How does a binder grip a surface that mixes negative charge with exposed greasy side chains? This site, on an ankyrin repeat-containing protein from Actinomycetes, has helices rich in aspartate and glutamate beside loops bearing methionine, tyrosine and leucine.

Target sequence: MTDMTPAHRAVEMEDLQALRDLLDGGADIHEEYGGLSLLHHAIDVEIDGHNQTGDPLHVDTTAYLLARGADPTRRSGAGTGVSAETTASVAGHWLATCLIEDWKRSHPDGQPDELGR

Starting minibinder, 82 residues: QWRQLPASVRARPRPDAGSLDRLYRVFLNGKKRFSFYVDRGNVKIYEPDDVRGITAEIDGDRVTVYFREGDDRYAVTVNLSQ

Predicted structure:
């Protein structure tokens, strides 16, 4: 396994400023590390942090990635894995689930685009 | 002298092997300090820019990661076979 990419490291450490700088610098919003997209990774960090510390669940990294164009219905592992939506639901990350449901109402085909792909 | 801490263990799929990889997250006093994983006898440590001086030992399947906070010294021991 190669080292975690800079963007995945920013997600792992919940460093939103670094994540913003990397995305503004051209990092691929869809990149995967270890079979996980940035969005899958963010959901995992948020729910694990909540479970381990007892701190209130937060959703800021997930929300930011959605705002930058991450697609929560896209399956990881080149289509062989599960979506970030499924990850959030199974993990009980109810804030991420709520945001993704809202995203889906705005994107009825799950992957809105200019002309379909 | 080294105070032991548990790690949060997260299994992740590996794209090239059909097996799960383990990511360990270390929390102290309700705050995440760093993450690490072990790949083929190497420990990869991911920490915020403000955390330094993390070292690791591997003894067979036993991996110990050491760090300091202030005057206190901490160790996290995990068993790769579990």
């Amino acid at each position: 396994m190669t080292d975690m990419t800079p963007a995945h490291r920013a997600v792992e450490m919940e460093d939103l400023q670094a994540l913003r700088d990397l995305l503004d610098g051209g990092a691929d919003i869809h990149e995967e590390y270890g079979g996980l997209s940035l969005l899958h990774h963010a959901i995992d960090v948020e729910i694990d942090g909540h479970n381990q510390t007892g701190d209130p669940l937060h959703v800021d990294t997930t929300a930011y990635l959605l705002a930058r164009g991450a697609d929560p219905t896209r399956r990881s592992g080149a289509g062989t894995g599960v979506s970030a939506e499924t990850t959030a639901s199974v993990a009980g990350h109810w804030l991420a689930t709520c945001l993704i449901e809202d995203w889906k109402r705005s994107h009825p085909d799950g992957q809105p685009d200019e002309l379909g792909r | 002298q080294w105070r032991q801490l548990p790690a949060s263990v997260r299994a992740r799929p590996r794209p090239d092997a059909g097996s799960l990889d383990r990511l360990y997250r270390v929390f102290l006093n309700g705050k995440k300090r760093f993450s690490f994983y072990v790949d083929r006898g190497n420990v990869k440590i991911y920490e915020p820019d403000d955390v330094r001086g993390i070292t690791a030992e591997i003894d067979g399947d036993r991996v110990t990661v050491y760090f300091r906070e202030g005057d206190d010294r901490y160790a996290v021991t995990v068993n790769l076979s579990q």

Every structure and every effect on binding described here is computed, not measured.

At the start, binder R10 and R25 form salt bridges with target D44 and D48, and binder F27 rests on target G49, Q52 and T53. Binder Y37, D39, K44 and Y46 meet the target's N-terminal region. Each mutant is made from, and compared with, the best design so far, called the parent.

## Mutant 1

What does F27R/D39H/K44Q do across three binder strands?

Prediction: The modelled interaction gets weaker, and the starting design remains the parent. No reliable pose emerges, so the new contacts are unknown. The mutations remove the ring lying on target G49, Q52 and T53, the carboxylate bonded to the target M1 backbone, and the charge paired with target D3. Any of these losses could matter.

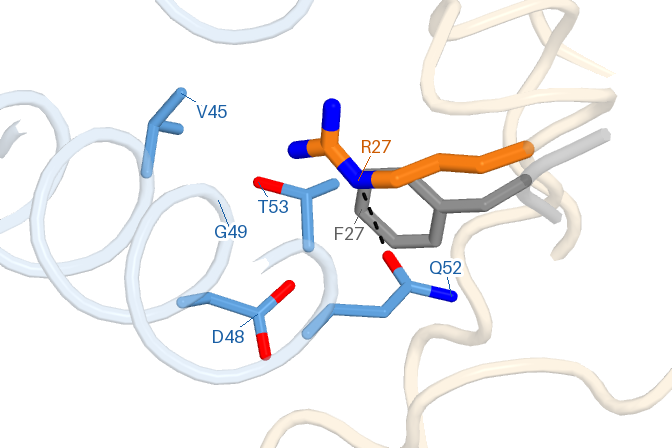
F27R, with the old side chain gray, the new one orange, and target V45, D48, G49, Q52 and T53 blue. The close-ups each come from a single predicted structure, whose polar contacts are dashed; the discussion ignores those that don't recur across predictions.

## Mutant 2

How does F27Y/Y37E, in strands 2 and 3, fare?

Prediction: It strengthens the modelled interaction and becomes the parent. Binder Y27 keeps the ring's packing, and its hydroxyl adds a hydrogen bond to target D48. Binder E37 gives up target M1 and T2 but still bonds to target Y33. The pose shifts, bringing binder L20 onto target Y33, L36 and H41. Neither mutation can be credited alone.

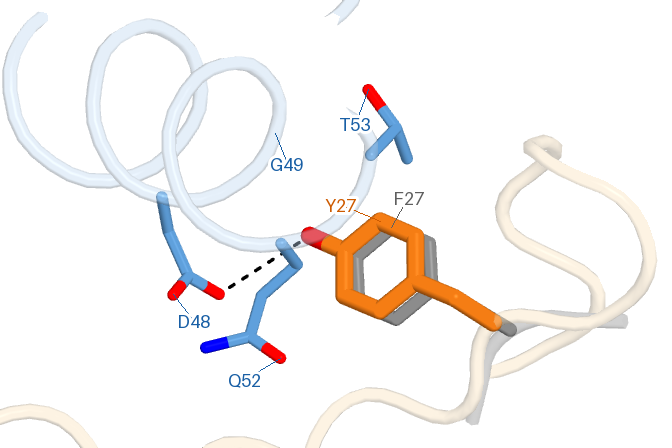
F27Y beside target D48, G49, Q52 and T53.

## Mutant 3

What follows from K44F/Y46D in strand 4?

Prediction: A weaker modelled interaction results, so the parent stays. Binder F44 touches target M1 and T2 but loses the lysine's hydrogen bonds to their backbone and its salt bridge to target D3. Binder D46 pairs with target R9 but leaves target M4. The new charge pair apparently cannot repay these losses.

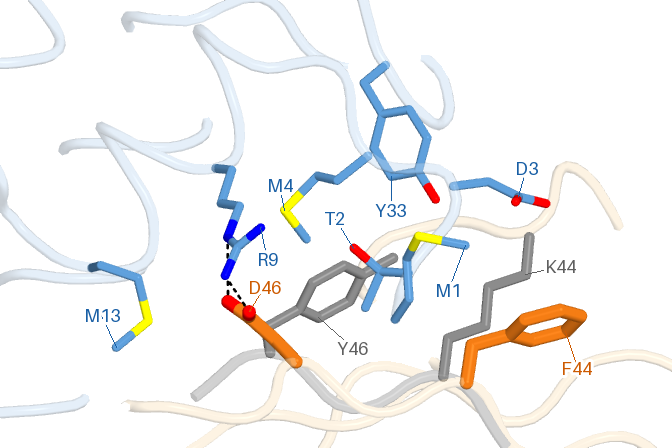
Y46D and K44F among target M1, T2, D3, M4 and R9.

## Mutant 4

Does R12K/E47F, in strand 1 and a loop, change the picture?

Prediction: The modelled interaction is about the same, and the parent is kept. In a shifted pose, binder K12 forms salt bridges with target D44 and D48, where the arginine only grazed the surface. Binder F47, like the glutamate, merely skims target R9 and M13. Binder L20 leaves target Y33, perhaps offsetting the gains.

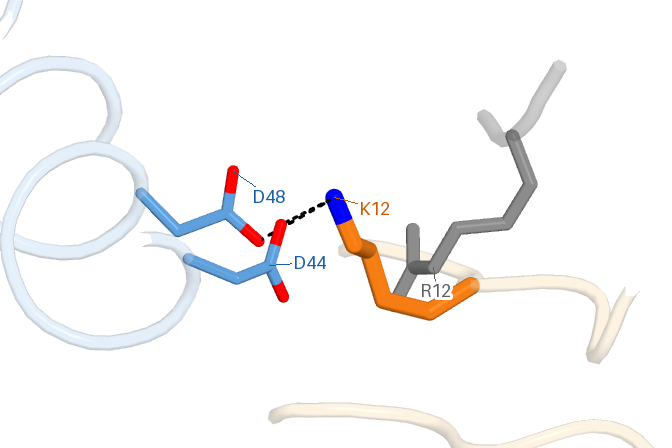
R12K near target D44 and D48, with the old binder laid onto the new pose.

## Mutant 5

What happens with R10E/E37H in strands 1 and 3?

Prediction: Little changes in the modelled interaction, and neither mutation is kept. Binder E10 loses the arginine's salt bridge to target D44, while binder H37 rests on target M1 instead of Y33 as the pose moves. The old contacts seem dispensable in this setting.

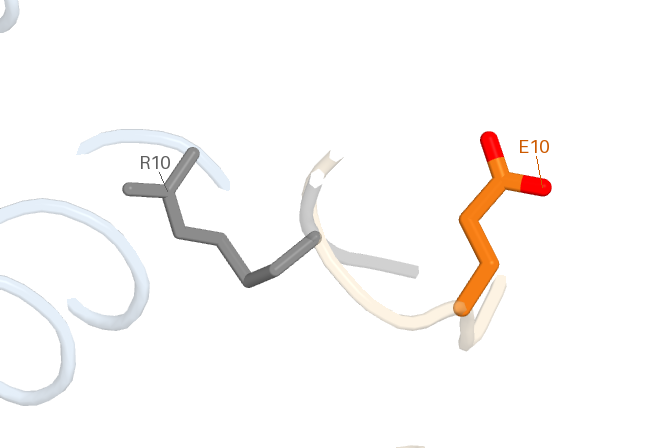
R10E, with the old binder laid onto the new pose and no target residue near enough to draw.

## Mutant 6

How do the loop mutations P13F/N29P/E47P play out?

Prediction: The modelled interaction gets stronger, and all three are carried forward. Direct contacts do not explain this, since these positions hardly reach the target before or after. Elsewhere, binder Y27 gains a hydrogen bond to the target G49 backbone, and binder R33 replaces K32 in bonding to the target E12 backbone. Proline restricts backbone motion, so the loops may be acting through their shape.

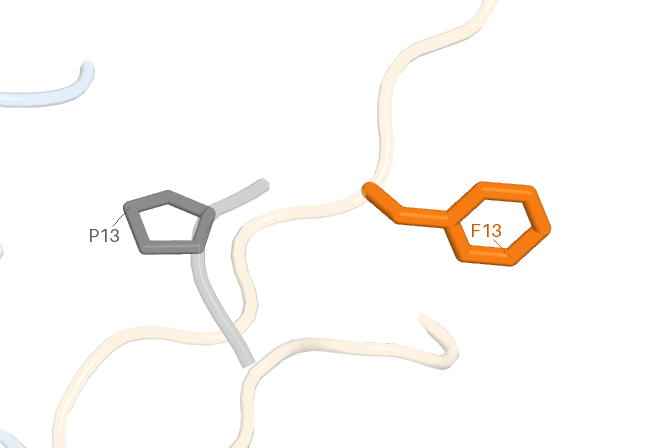
P13F, with the old binder overlaid on the new pose and no target residue within drawing range.

## Mutant 7

What is the effect of R25H/Y27I/E37R in strands 2 and 3?

Prediction: The modelled interaction becomes far weaker, and the parent stands. This mutant cannot be placed with confidence. In the parent, binder R25 bridges target E12, D44 and D48, a role for which the shorter, mostly neutral histidine seems poorly suited. The hydrogen-bonding groups of binder Y27 and E37 are replaced too, so the blame cannot be assigned.

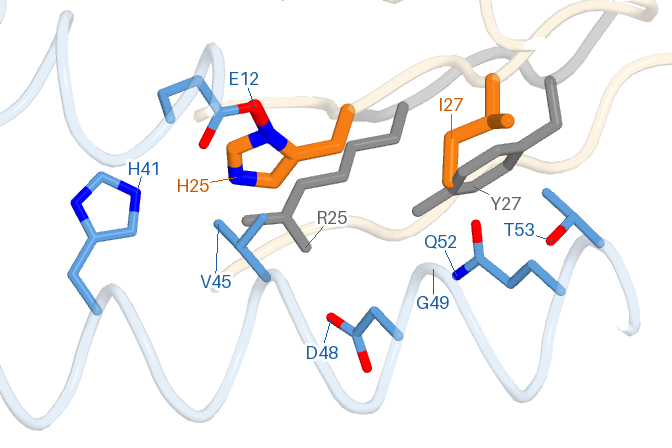
Y27I and R25H with target E12, V45, D48, G49, Q52 and T53.

## Mutant 8

Where does R10L/A17Y/Y27N, spanning two strands and a loop, lead?

Prediction: It gives a much weaker modelled interaction and is dropped. There is no trustworthy pose to inspect. Binder R10 and A17 contribute little contact in the parent, whereas Y27 covers target D48, G49, Q52 and T53. Trading that broad ring for a small amide is the likeliest cause, though it is not isolated.

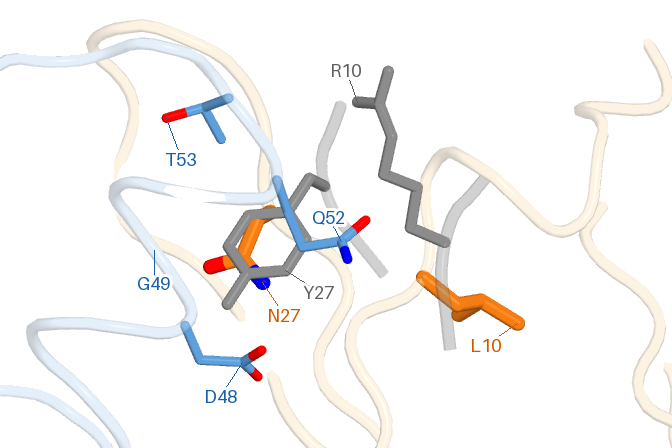
Y27N and R10L with target D48, G49, Q52 and T53.

## Mutant 9

What comes of L20P/K44E, in helix 1 and strand 4?

Prediction: The modelled interaction weakens, leaving the parent in place. Binder P20 loses the leucine's packing on target Y33, L36 and H41, and proline may also disturb the helix. In the shifted pose, binder E44 pairs with target R9 but sits close to target D3, where like charges probably repel.

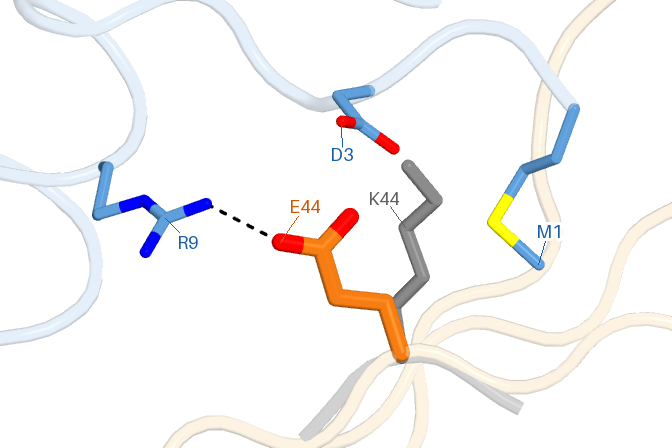
K44E near target M1, D3 and R9.

## Mutant 10

How does the design respond to R10T/A17Y/E37M, in two strands and a loop?

Prediction: Its modelled interaction grows stronger, making this the new parent. Binder T10 hydrogen-bonds to target D48 and touches Q52, where the arginine had no lasting contact. Binder Y17 reaches target G35. Binder M37 trades a hydrogen bond for packing among target M1, M4 and Y33, a plausible fit for a flexible, nonpolar side chain. All three may contribute.

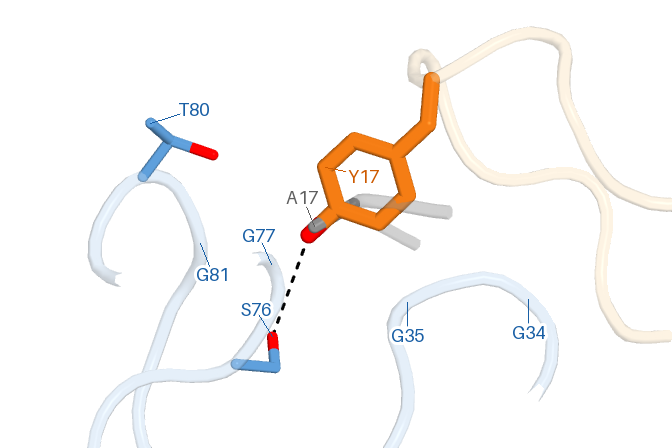
A17Y near target G34, G35, S76 and G81, with the old binder laid onto the new pose.

## Mutant 11

What does Y27R/T55S do in strands 2 and 5?

Prediction: It weakens the modelled interaction and is set aside. Binder R27 contacts target Q52 and T53 but loses the tyrosine's hold on D48 and G49. Binder position 55 stays off the interface, which points to Y27R. Even near an acidic patch, an added arginine need not find a salt bridge.

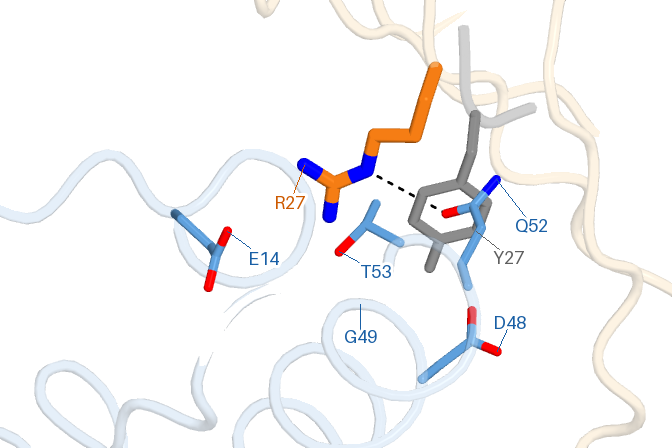
Y27R with target E14, D48, G49, Q52 and T53.

## Mutant 12

How do the strand mutations S8Y/D39L/K44F compare with the parent?

Prediction: The modelled interaction is far weaker, and none is retained. No dependable pose is found. In the parent, binder S8 bonds to target Q52, binder D39 to the target M1 backbone, and binder K44 to target D3. Bulkier or greasier replacements probably fail to reproduce these polar links.

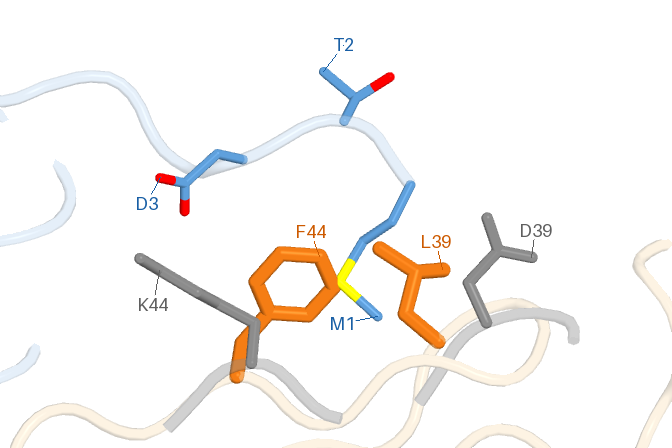
K44F and D39L near target M1, T2 and D3, with the mutant laid onto the parent's pose.

## Mutant 13

What if R12F/Y27F/M37Y is made across the first three strands?

Prediction: The modelled interaction weakens sharply, so the parent remains. Binder F12 lies against target L36, H41 and D44 but forfeits salt bridges to D44 and D48. Binder F27 keeps its packing without the hydrogen bonds to target D48 and G49. Binder Y37 bonds to target D3 but leaves M4 and Y33. Depriving the acidic patch of polar partners may be the main cost.

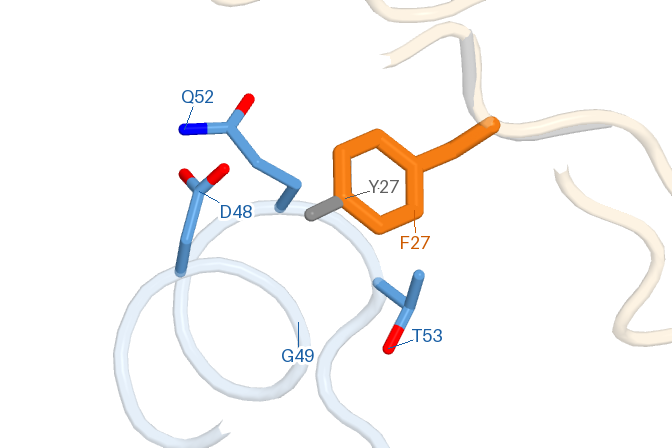
Y27F against target D48, G49, Q52 and T53.

## Mutant 14

What results from L20Y/Y27R, in helix 1 and strand 2?

Prediction: The modelled interaction gets weaker, and the parent is unchanged. Binder Y20 loses the leucine's contact with target Y33. Binder R27 again reaches target Q52 and T53 while missing D48 and G49. The repeated pattern supports a preference for tyrosine at position 27.

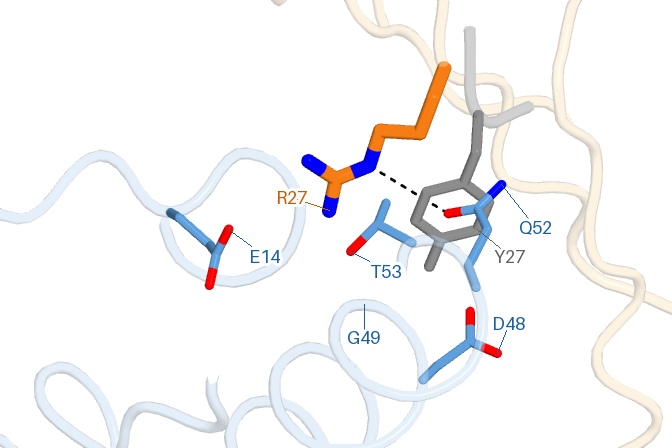
Y27R alongside target E14, D48, G49, Q52 and T53.

## Mutant 15

How does S8K/R14F, in strand 1 and the following loop, turn out?

Prediction: A stronger modelled interaction makes this the parent. Binder R14 had no stable contact, but F14 settles against target M4, Y33, G34 and L36. Nearby, binder P15 meets target L36, and binder D16 forms a backbone hydrogen bond with target G34. Binder K8 touches target Q52 without the serine's hydrogen bond. Covering the nonpolar patch is the likelier benefit, although the mutations are not separated.

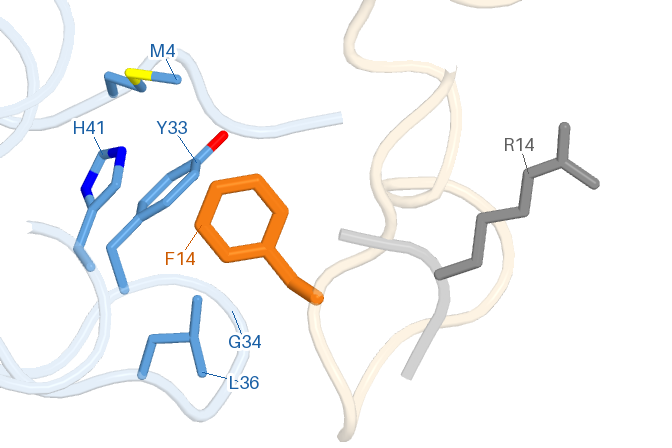
R14F among target M4, Y33, G34, L36 and H41, with the old binder laid onto the new pose.

## Mutant 16

What does F14Y/L23G bring to that loop and strand 2?

Prediction: The modelled interaction turns weaker, and the parent holds. Binder Y14 keeps target G34 and L36 but loses M4 and Y33. Binder G23 has no side chain to replace the leucine's packing on target M4 and E12. The backbone bond from binder D16 also disappears. Either mutation could loosen this cluster.

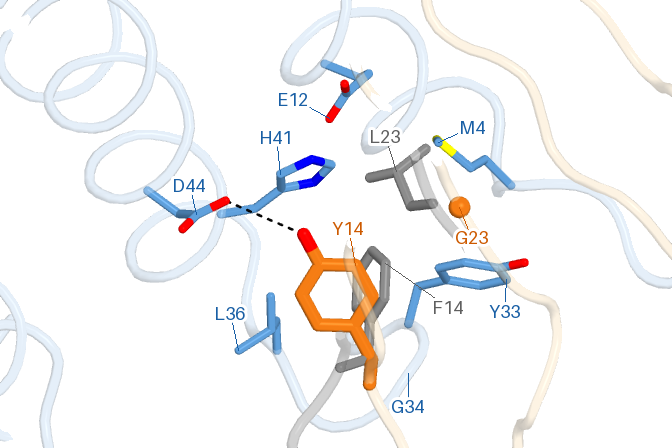
F14Y and L23G with target M4, E12, Y33, G34 and L36.

## The resulting design

Mutant 15 is the best overall, with a far stronger modelled interaction than the start and a confidently predicted interface. It carries S8K/R10T/P13F/R14F/A17Y/F27Y/N29P/Y37M/E47P.

Final sequence: QWRQLPAKVTARFFPDYGSLDRLYRVYLPGKKRFSFMVDRGNVKIYPPDDVRGITAEIDGDRVTVYFREGDDRYAVTVNLSQ

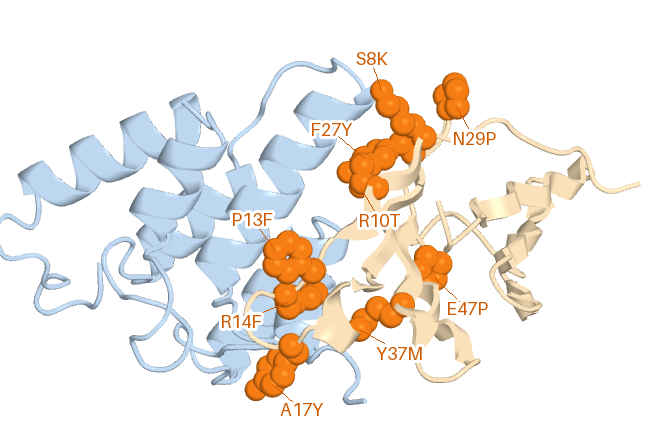
The final complex, with the target pale blue, the binder pale orange and side chains that differ from the start as orange spheres.

## What this target wants

The predictions favor positive charges and hydrogen-bond donors placed precisely against the target's acids. Binder R12 and R25 pair with target D44 and D48, binder T10 bonds to D48, and binder R25, R33 and S35 engage target E12. At binder position 27, tyrosine is favored, with a ring to cover the target helix and a hydroxyl for hydrogen bonding.

Around target M4, Y33 and L36, the models favor nonpolar side chains, supplied by binder F14, P15, L23 and M37. The target's N-terminal region also appears to want polar partners, here binder D39, K44 and Y46.

The predictions argue against replacing binder Y27, removing the positive charge at position 44, swapping polar anchors for greasy groups, or putting glycine or proline where leucines pack. Because every mutant combines mutations, these preferences for individual positions remain inferences.